Biochemist: How does a nanobody grip a surface that mixes acidic side chains, which are costly to strip of water, with greasy ones? That is the problem at this helix-and-strand site on a DUF3887 domain-containing protein from Rhodobacterales.

The target is: MSRILVFLACTLFPGVLHAEIPLFKTHQDYVDFVDSKVMSRDFIPLIKQLGGDDEYTDAQLKSTNAQLLNVMPFDFTGTELIKNVRLSASFTQEMRVFWNAKSSYVYFYSLLHHREDGVVVLKFNLNTNSDKIFEKF

The starting nanobody is: QVQLVESGGGLVRPGGSLRLSCAASGSTISTYYMGWYRQAPGKQRELVARIFSSGGTFYADSVKGRFTISRDNAKNAVYLQMNSLKPEDTAVYYCNAQNSGYYRTDYWGQGTQVTVSS

Predicted starting complex, target first:
């Protein structure tokens, strides 16, 4: 499940603006992060980074992590970008697949804004049912 | 095209160490995911270790804490330091380069034999 939080901030204070939306320095940094976290099934830091620290309570993260590990009991060893749709000059949708020798598959959706200062993840979803990911395109 | 040549394999006793090298040519590897796979007789090829273009790493559970993958982009090379070797590590080890972009393309070396035996 994914959530995107966009905060309009008009304050002169440092603070909430720093936790609005995840920003990666480059697209490769984003891809490396997602691939490494999904392949090792390190779902708590994955969700925290992509959804922001304040989006989920610790209890929600632990419950979601337990459900994901139960459905996916083994690490993933393969990964591939299988769908990339350009919505505009700077917005894309991506679908990555992960698999292992036990024939387990998981699919990862993202909506990305490619800015001058980095890549913003606007939306993400992780699901073992590929139809749930394909329908987001 | 990327060409990959492995070296550093050999015969070693249990508990010993080896360092595998993978020399790349034809293209720079700085944007590639680099990896080591292994294939023992009668088994499918399996991922052992991967190093992402940003430097992050992934290890199979069977080698965590014993093997270390590294890359030297200036030398266009990737290494696998294998410590505390066990008989079950016996295999042909293959270097792999893959892009992380649209339309995955893999490049493979010819492999180097590692034998761990008394």
């Amino acid at each position: 499940m994914s959530r995107i939080l966009v905060f309009l901030a008009c304050t002169l204070f440092p603070g909430v603006l720093h936790a609005e939306i995840p920003l990666f320095k480059t697209h490769q940094d984003y891809v490396d992060f997602v691939d490494s976290k999904v392949m090792s099934r390190d779902f708590i830091p994955l969700i925290k980074q992509l959804g922001g620290d304040d989006e989920y309570t610790d209890a929600q993260l632990k419950s979601t992590n337990a459900q994901l590990l139960n459905v996916m009991p083994f690490d993933f060893t393969g990964t591939e970008l299988i769908k990339n749709v350009r919505l505009s000059a700077s917005f894309t949708q991506e679908m990555r697949v992960f698999w292992n020798a036990k024939s387990s598959y998981v699919y990862f959706y993202s909506l990305l804004h490619h800015r001058e200062d980095g890549v913003v993840v606007l939306k993400f979803n992780l699901n073992t049912n590929s139809d749930k990911i394909f329908e987001k395109f | 095209q990327v060409q990959l040549v492995e070296s550093g394999g050999g015969l070693v006793r249990p508990g010993g160490s080896l360092r595998l090298s993978c020399a790349a040519s034809g293209s720079t590897i700085s944007t590639y995911y680099m990896g080591w796979y292994r294939q023992a007789p009668g088994k499918q090829r399996e991922l052992v270790a991967r190093i992402f273009s940003s430097g992050g790493t992934f290890y199979a559970d069977s080698v965590k804490g014993r093997f270390t993958i590294s890359r030297d982009n200036a030398k266009n090379a990737v290494y696998l330091q294998m410590n505390s070797l066990k008989p079950e590590d016996t295999a042909v080890y293959y270097c792999n380069a893959q892009n992380s972009g649209y339309y995955r393309t893999d490049y493979w070396g010819q492999g180097t034999q590692v034998t761990v035996s008394s």

Structural biologist: Every structure and binding effect here is computed rather than measured. Numbering runs sequentially along each chain, without an antibody scheme. Each mutant is built on, and compared with, the best binder so far, called the template.

Biochemist: Rate G101F in CDR3: helps, hurts, or neutral?

Structural biologist: It hurts predicted binding. Neither the start nor the mutant has a reliable pose, so contacts cannot say why.

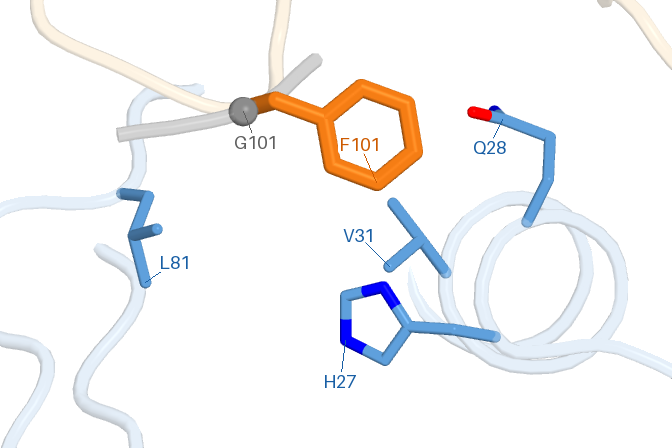
G101F near target Gln28, Val31 and Leu81, with the old side chain gray, the new one orange and target residues blue. Each close-up shows one of several predicted models, with close polar atoms joined by dashes; a bond that most other predictions lack is treated as absent in the text.

Biochemist: Does binding rise after Y33L/S100L, in CDR1 and CDR3?

Structural biologist: No, it is predicted to fall. Both leucines replace hydroxyl-bearing residues, but with docking still uncertain, neither can be singled out.

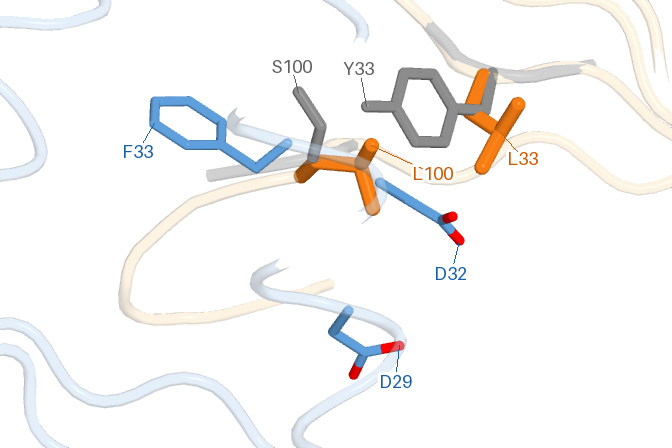
Y33L/S100L near target Asp29, Asp32 and Phe33, with the old binder laid onto the new pose.

Biochemist: With Y102F in CDR3, does the binder become less sticky?

Structural biologist: No, it is modelled as about equally sticky. Without a dependable pose, this says little about the missing hydroxyl. The start remains the template.

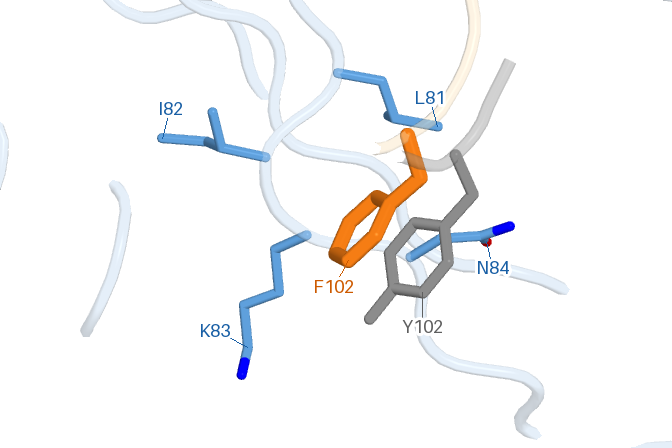
Y102F beside target Leu81, Ile82, Lys83 and Asn84.

Biochemist: How do you rate G56L/S100T?

Structural biologist: It helps predicted binding and becomes the template. A defined pose emerges, with Leu56 in CDR2 resting against Asp32 on the target helix and Thr100 in CDR3 grazing target Gln28. Replacing glycine may add packing surface and steady the loop, though the two mutations share the credit.

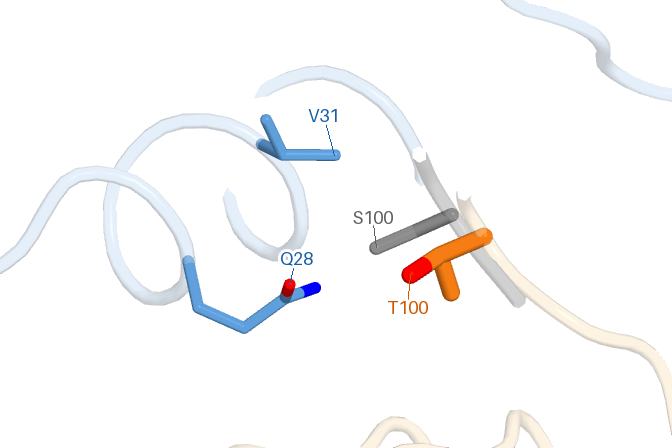
S100T beside target Gln28 and Val31.

Biochemist: Determine whether binding rises after F58I/R104V.

Structural biologist: No, predicted binding falls steeply. Phe58 in CDR2 lies against target Ser40 and Asp75, and Arg104 in CDR3 against target Glu80 and Trp99. The mutant has no clear pose, perhaps because the shorter, branched replacements cannot reach those patches.

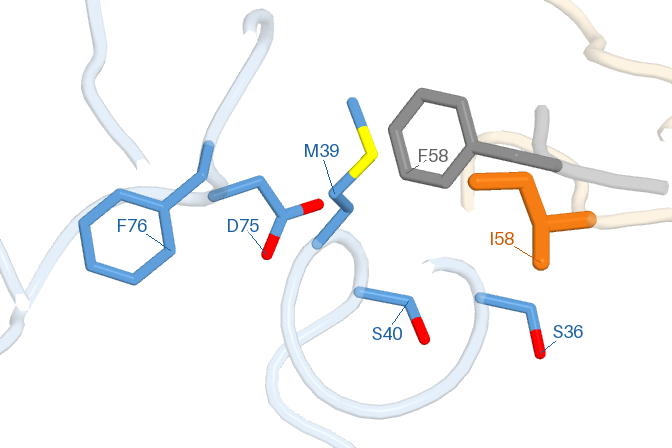
F58I near target Met39, Ser40 and Asp75.

Biochemist: Does S53T/T105V make the binder less sticky?

Structural biologist: No, it is predicted to be much stickier, and becomes the template. In CDR2, Thr53 keeps serine's hydrogen bonds to target Asp32 but drops the one to target Gln28, against which binder Thr100 now packs. Position 105 in CDR3 makes no lasting contact either way. The contacts hardly explain so large a gain; better-shaped loops are one possibility.

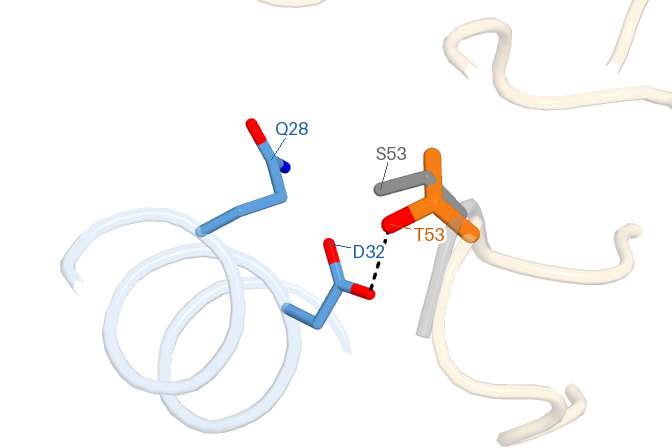
S53T beside target Gln28 and Asp32.

Biochemist: Rate I29V/T53P: helps, hurts, or neutral?

Structural biologist: It hurts badly in the prediction. Binder Pro53 leans on target Gln28 but gives up the hydrogen bonds to target Asp32. Binder Tyr33 also loses its bond to that aspartate, while Leu56 and Phe58 come away from target Ser36 and Asp75, respectively. Position 29 in CDR1 has no steady contact before or after.

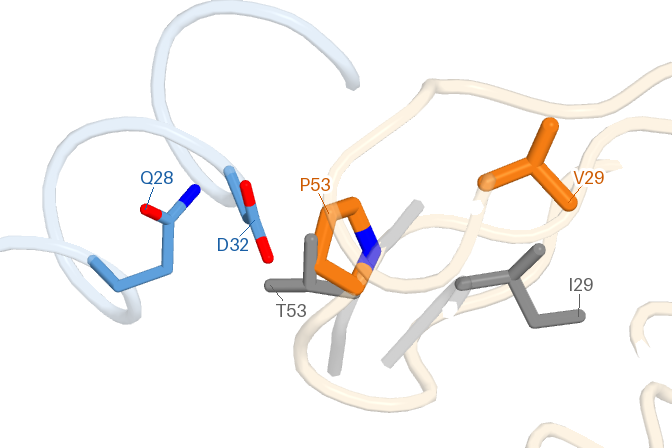
I29V/T53P with target Gln28 and Asp32.

Biochemist: Does binding rise after T53P alone?

Structural biologist: No, computed binding falls. Proline has neither a hydroxyl nor a backbone NH to offer a carboxylate. Binder positions 53 and 33 again lose their bonds to target Asp32, and new packing of Leu56 on target Phe33 apparently cannot compensate. The milder loss suggests that I29V adds harm alongside proline, perhaps through loop packing.

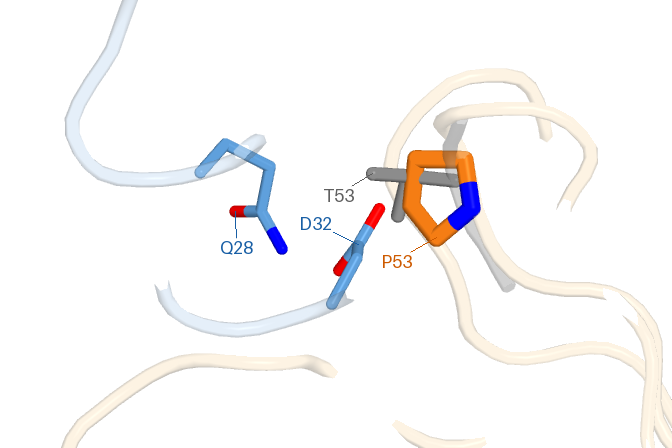
T53P beside target Gln28 and Asp32.

Biochemist: With Y33F/S54F/L56G, is the binder less sticky?

Structural biologist: Yes, far less, by prediction. In the template, Tyr33 hydrogen-bonds to target Asp32 and Asp35, Ser54 bonds to target Asp32, and Leu56 covers target Asp32 and Ser36. The mutant has no settled pose, plausibly because it sheds two hydroxyls and a packing side chain facing the same helix.

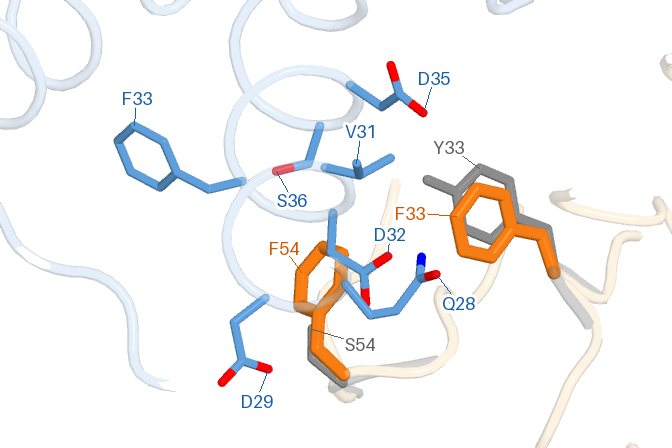
Y33F and S54F near target Asp29, Asp32 and Asp35, with the mutant laid onto the template's pose.

Biochemist: What is your rating for T53S/T100V/Y102L?

Structural biologist: It hurts modelled binding. Binder Ser53 regains a hydrogen bond to target Gln28, but Val100 loses threonine's bond there and only brushes the helix. Binder Leu102 still touches target Leu81 and Ile82, yet lacks tyrosine's reach to Lys83 and Asn84 and its bonds to that strand's backbone. Those losses probably outweigh the gain.

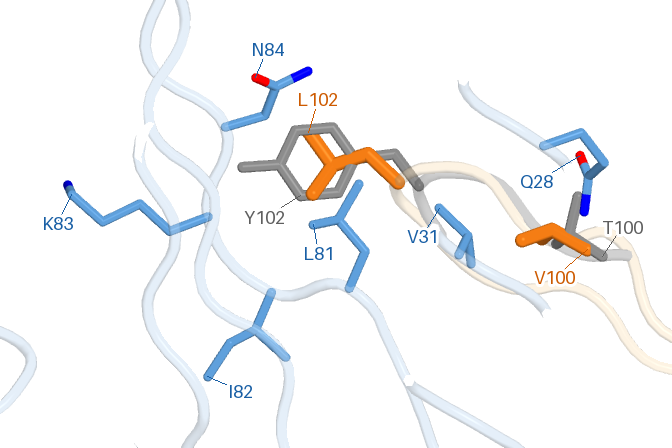
T100V and Y102L with target Gln28, Val31 and Leu81 through Asn84.

Biochemist: Determine whether binding rises after Y33H.

Structural biologist: No, it is expected to fall sharply. Binder Tyr33 bonds to target Asp32 and Asp35, and with histidine the pose becomes uncertain. Histidine can donate hydrogen bonds too, but is probably too short to put a donor in the same spot.

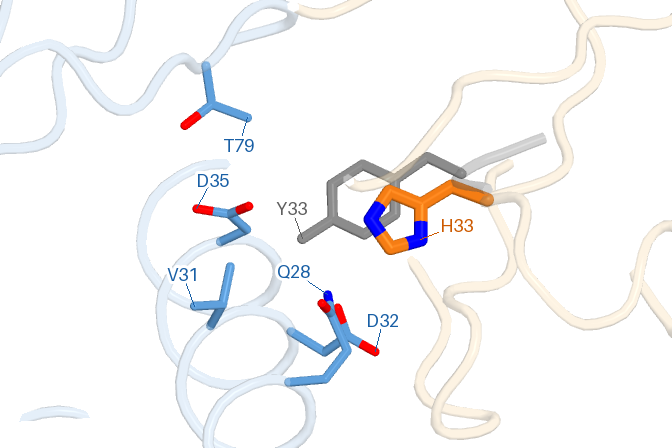
Y33H near target Asp32, Asp35 and Thr79.

Biochemist: Does N99T leave the binder less sticky?

Structural biologist: No, it is computed to be stickier, and becomes the template. Neither residue at this CDR3 position holds a target contact, so any benefit is presumably indirect, perhaps through loop shape.

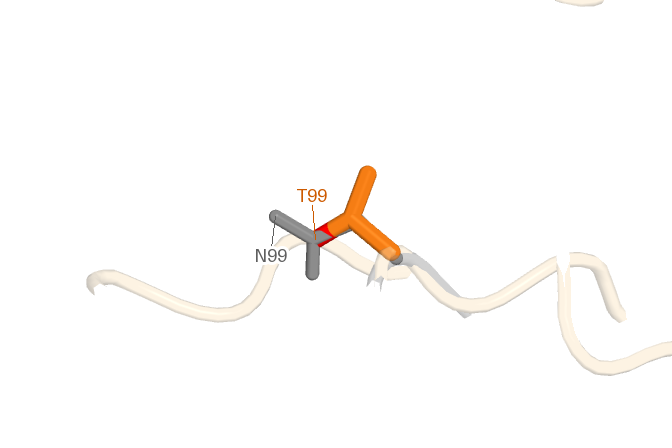
N99T, with no target residue close enough to draw.

Biochemist: Rate Y33F alone: helps, hurts, or neutral?

Structural biologist: It hurts predicted binding severely. The ring stays, but the hydroxyl that bonds to target Asp32 and Asp35 goes, and no trustworthy pose remains. Together with histidine, this argues for a precisely placed donor.

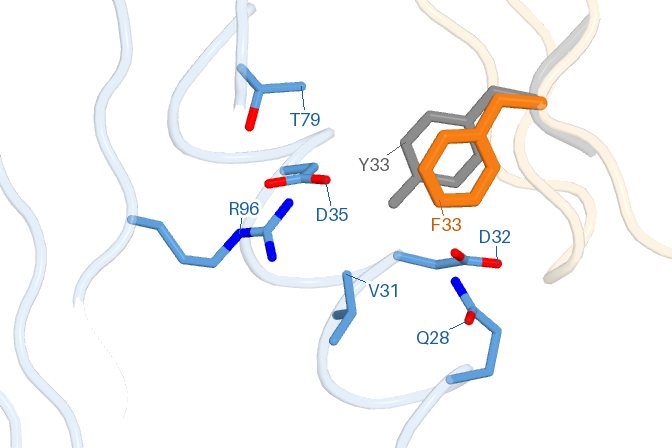
Y33F near target Asp32, Asp35 and Arg96, with the mutant laid onto the template's pose.

Biochemist: Does binding rise after R50L/S54K/T57V in CDR2?

Structural biologist: Yes, it is predicted to rise, making this the template. Binder Arg50 only skims target Met39, Thr77 and Thr79, whereas Leu50 packs against the methionine. Binder Lys54 trades serine's side-chain bond to target Asp32 for a salt bridge to target Asp29, keeping the backbone bond. Binder Val57 loses a faint touch on target Ser36, and Tyr102 loses its bond to target Ile82's backbone. Hydrophobic matching and charge pairing could both help, but neither is isolated.

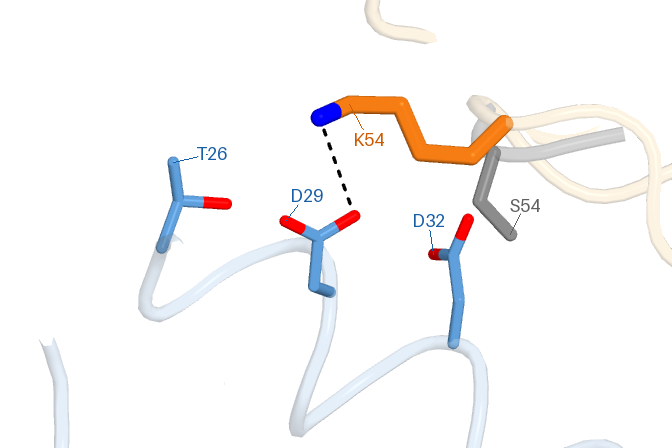
S54K near target Thr26, Asp29 and Asp32.

Biochemist: With Y102S/R104T, does the binder become less sticky?

Structural biologist: Yes, much less in the model. Binder Tyr102 lies along target Leu81, Ile82 and Lys83, while Arg104 bonds to target Thr79's backbone and rests on target Glu80. The small replacements likely cannot span the gap to this strand, and the mutant finds no convincing pose.

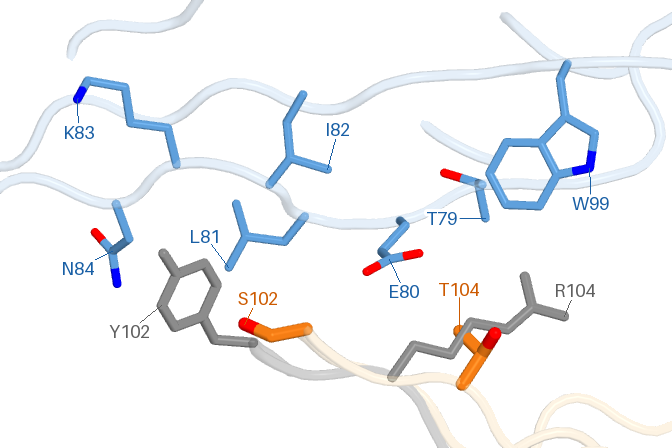
Y102S/R104T with target Thr79 through Asn84 and Trp99.

Biochemist: How do you rate F58I/T100D/Y102L?

Structural biologist: It hurts computed binding greatly. Binder Ile58 touches target Ser36 and Met39 but loses phenylalanine's contacts with Ser40, Asp75 and Thr77. Binder Leu102 no longer reaches target Lys83. Binder Asp100 keeps the bond to target Gln28, but brings negative charge toward an acidic helix. Although binder Thr53 and Lys54 gain contacts, Tyr33 loses its bond to target Asp32. Any of the three mutations could contribute.

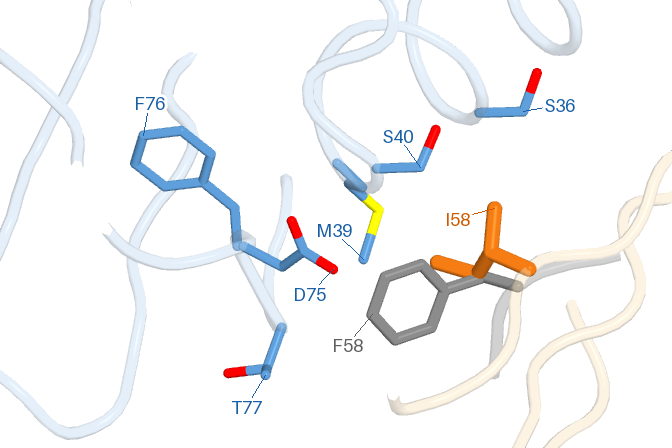
F58I near target Ser36, Met39, Ser40, Asp75 and Thr77.

Biochemist: Which design comes out best overall?

Structural biologist: The template carrying R50L/S53T/S54K/G56L/T57V/N99T/S100T/T105V. It is predicted to bind far better than the start, with a confidently modelled interface.

Its sequence is: QVQLVESGGGLVRPGGSLRLSCAASGSTISTYYMGWYRQAPGKQRELVALIFTKGLVFYADSVKGRFTISRDNAKNAVYLQMNSLKPEDTAVYYCNAQTTGYYRVDYWGQGTQVTVSS

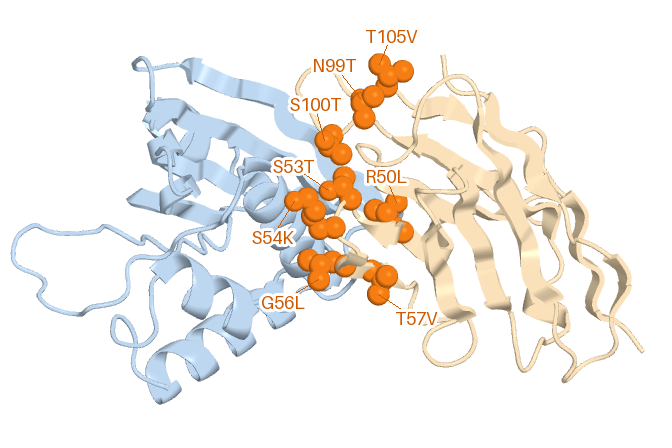
The final complex, with the target pale blue, the binder pale orange and side chains that differ from the start as orange spheres.

Biochemist: So what does this target want from a binder?

Structural biologist: The predictions favor hydrogen-bond donors facing the acidic helix. Binder Tyr33 has the clearest support, bonding to target Asp32 and Asp35. Binder Thr53 and Lys54 also engage target Asp32, with the lysine's charge paired to target Asp29.

Around these, they favor hydrophobic packing: binder Leu50, Phe52, Leu56 and Phe58 cover the target helix from Asp32 to Ser40, and framework Leu47 meets target Thr77. Along the target strand, they favor the long side chains of binder Tyr102 and Arg104, while Thr100 bonds back to the helix at target Gln28. Most of this rests on combined mutations, and binder Leu47 and Phe52 on contacts alone.

They disfavor losing or moving the hydroxyl at binder position 33, proline at 53, and combinations that shrink the side chains at 58, 102 or 104.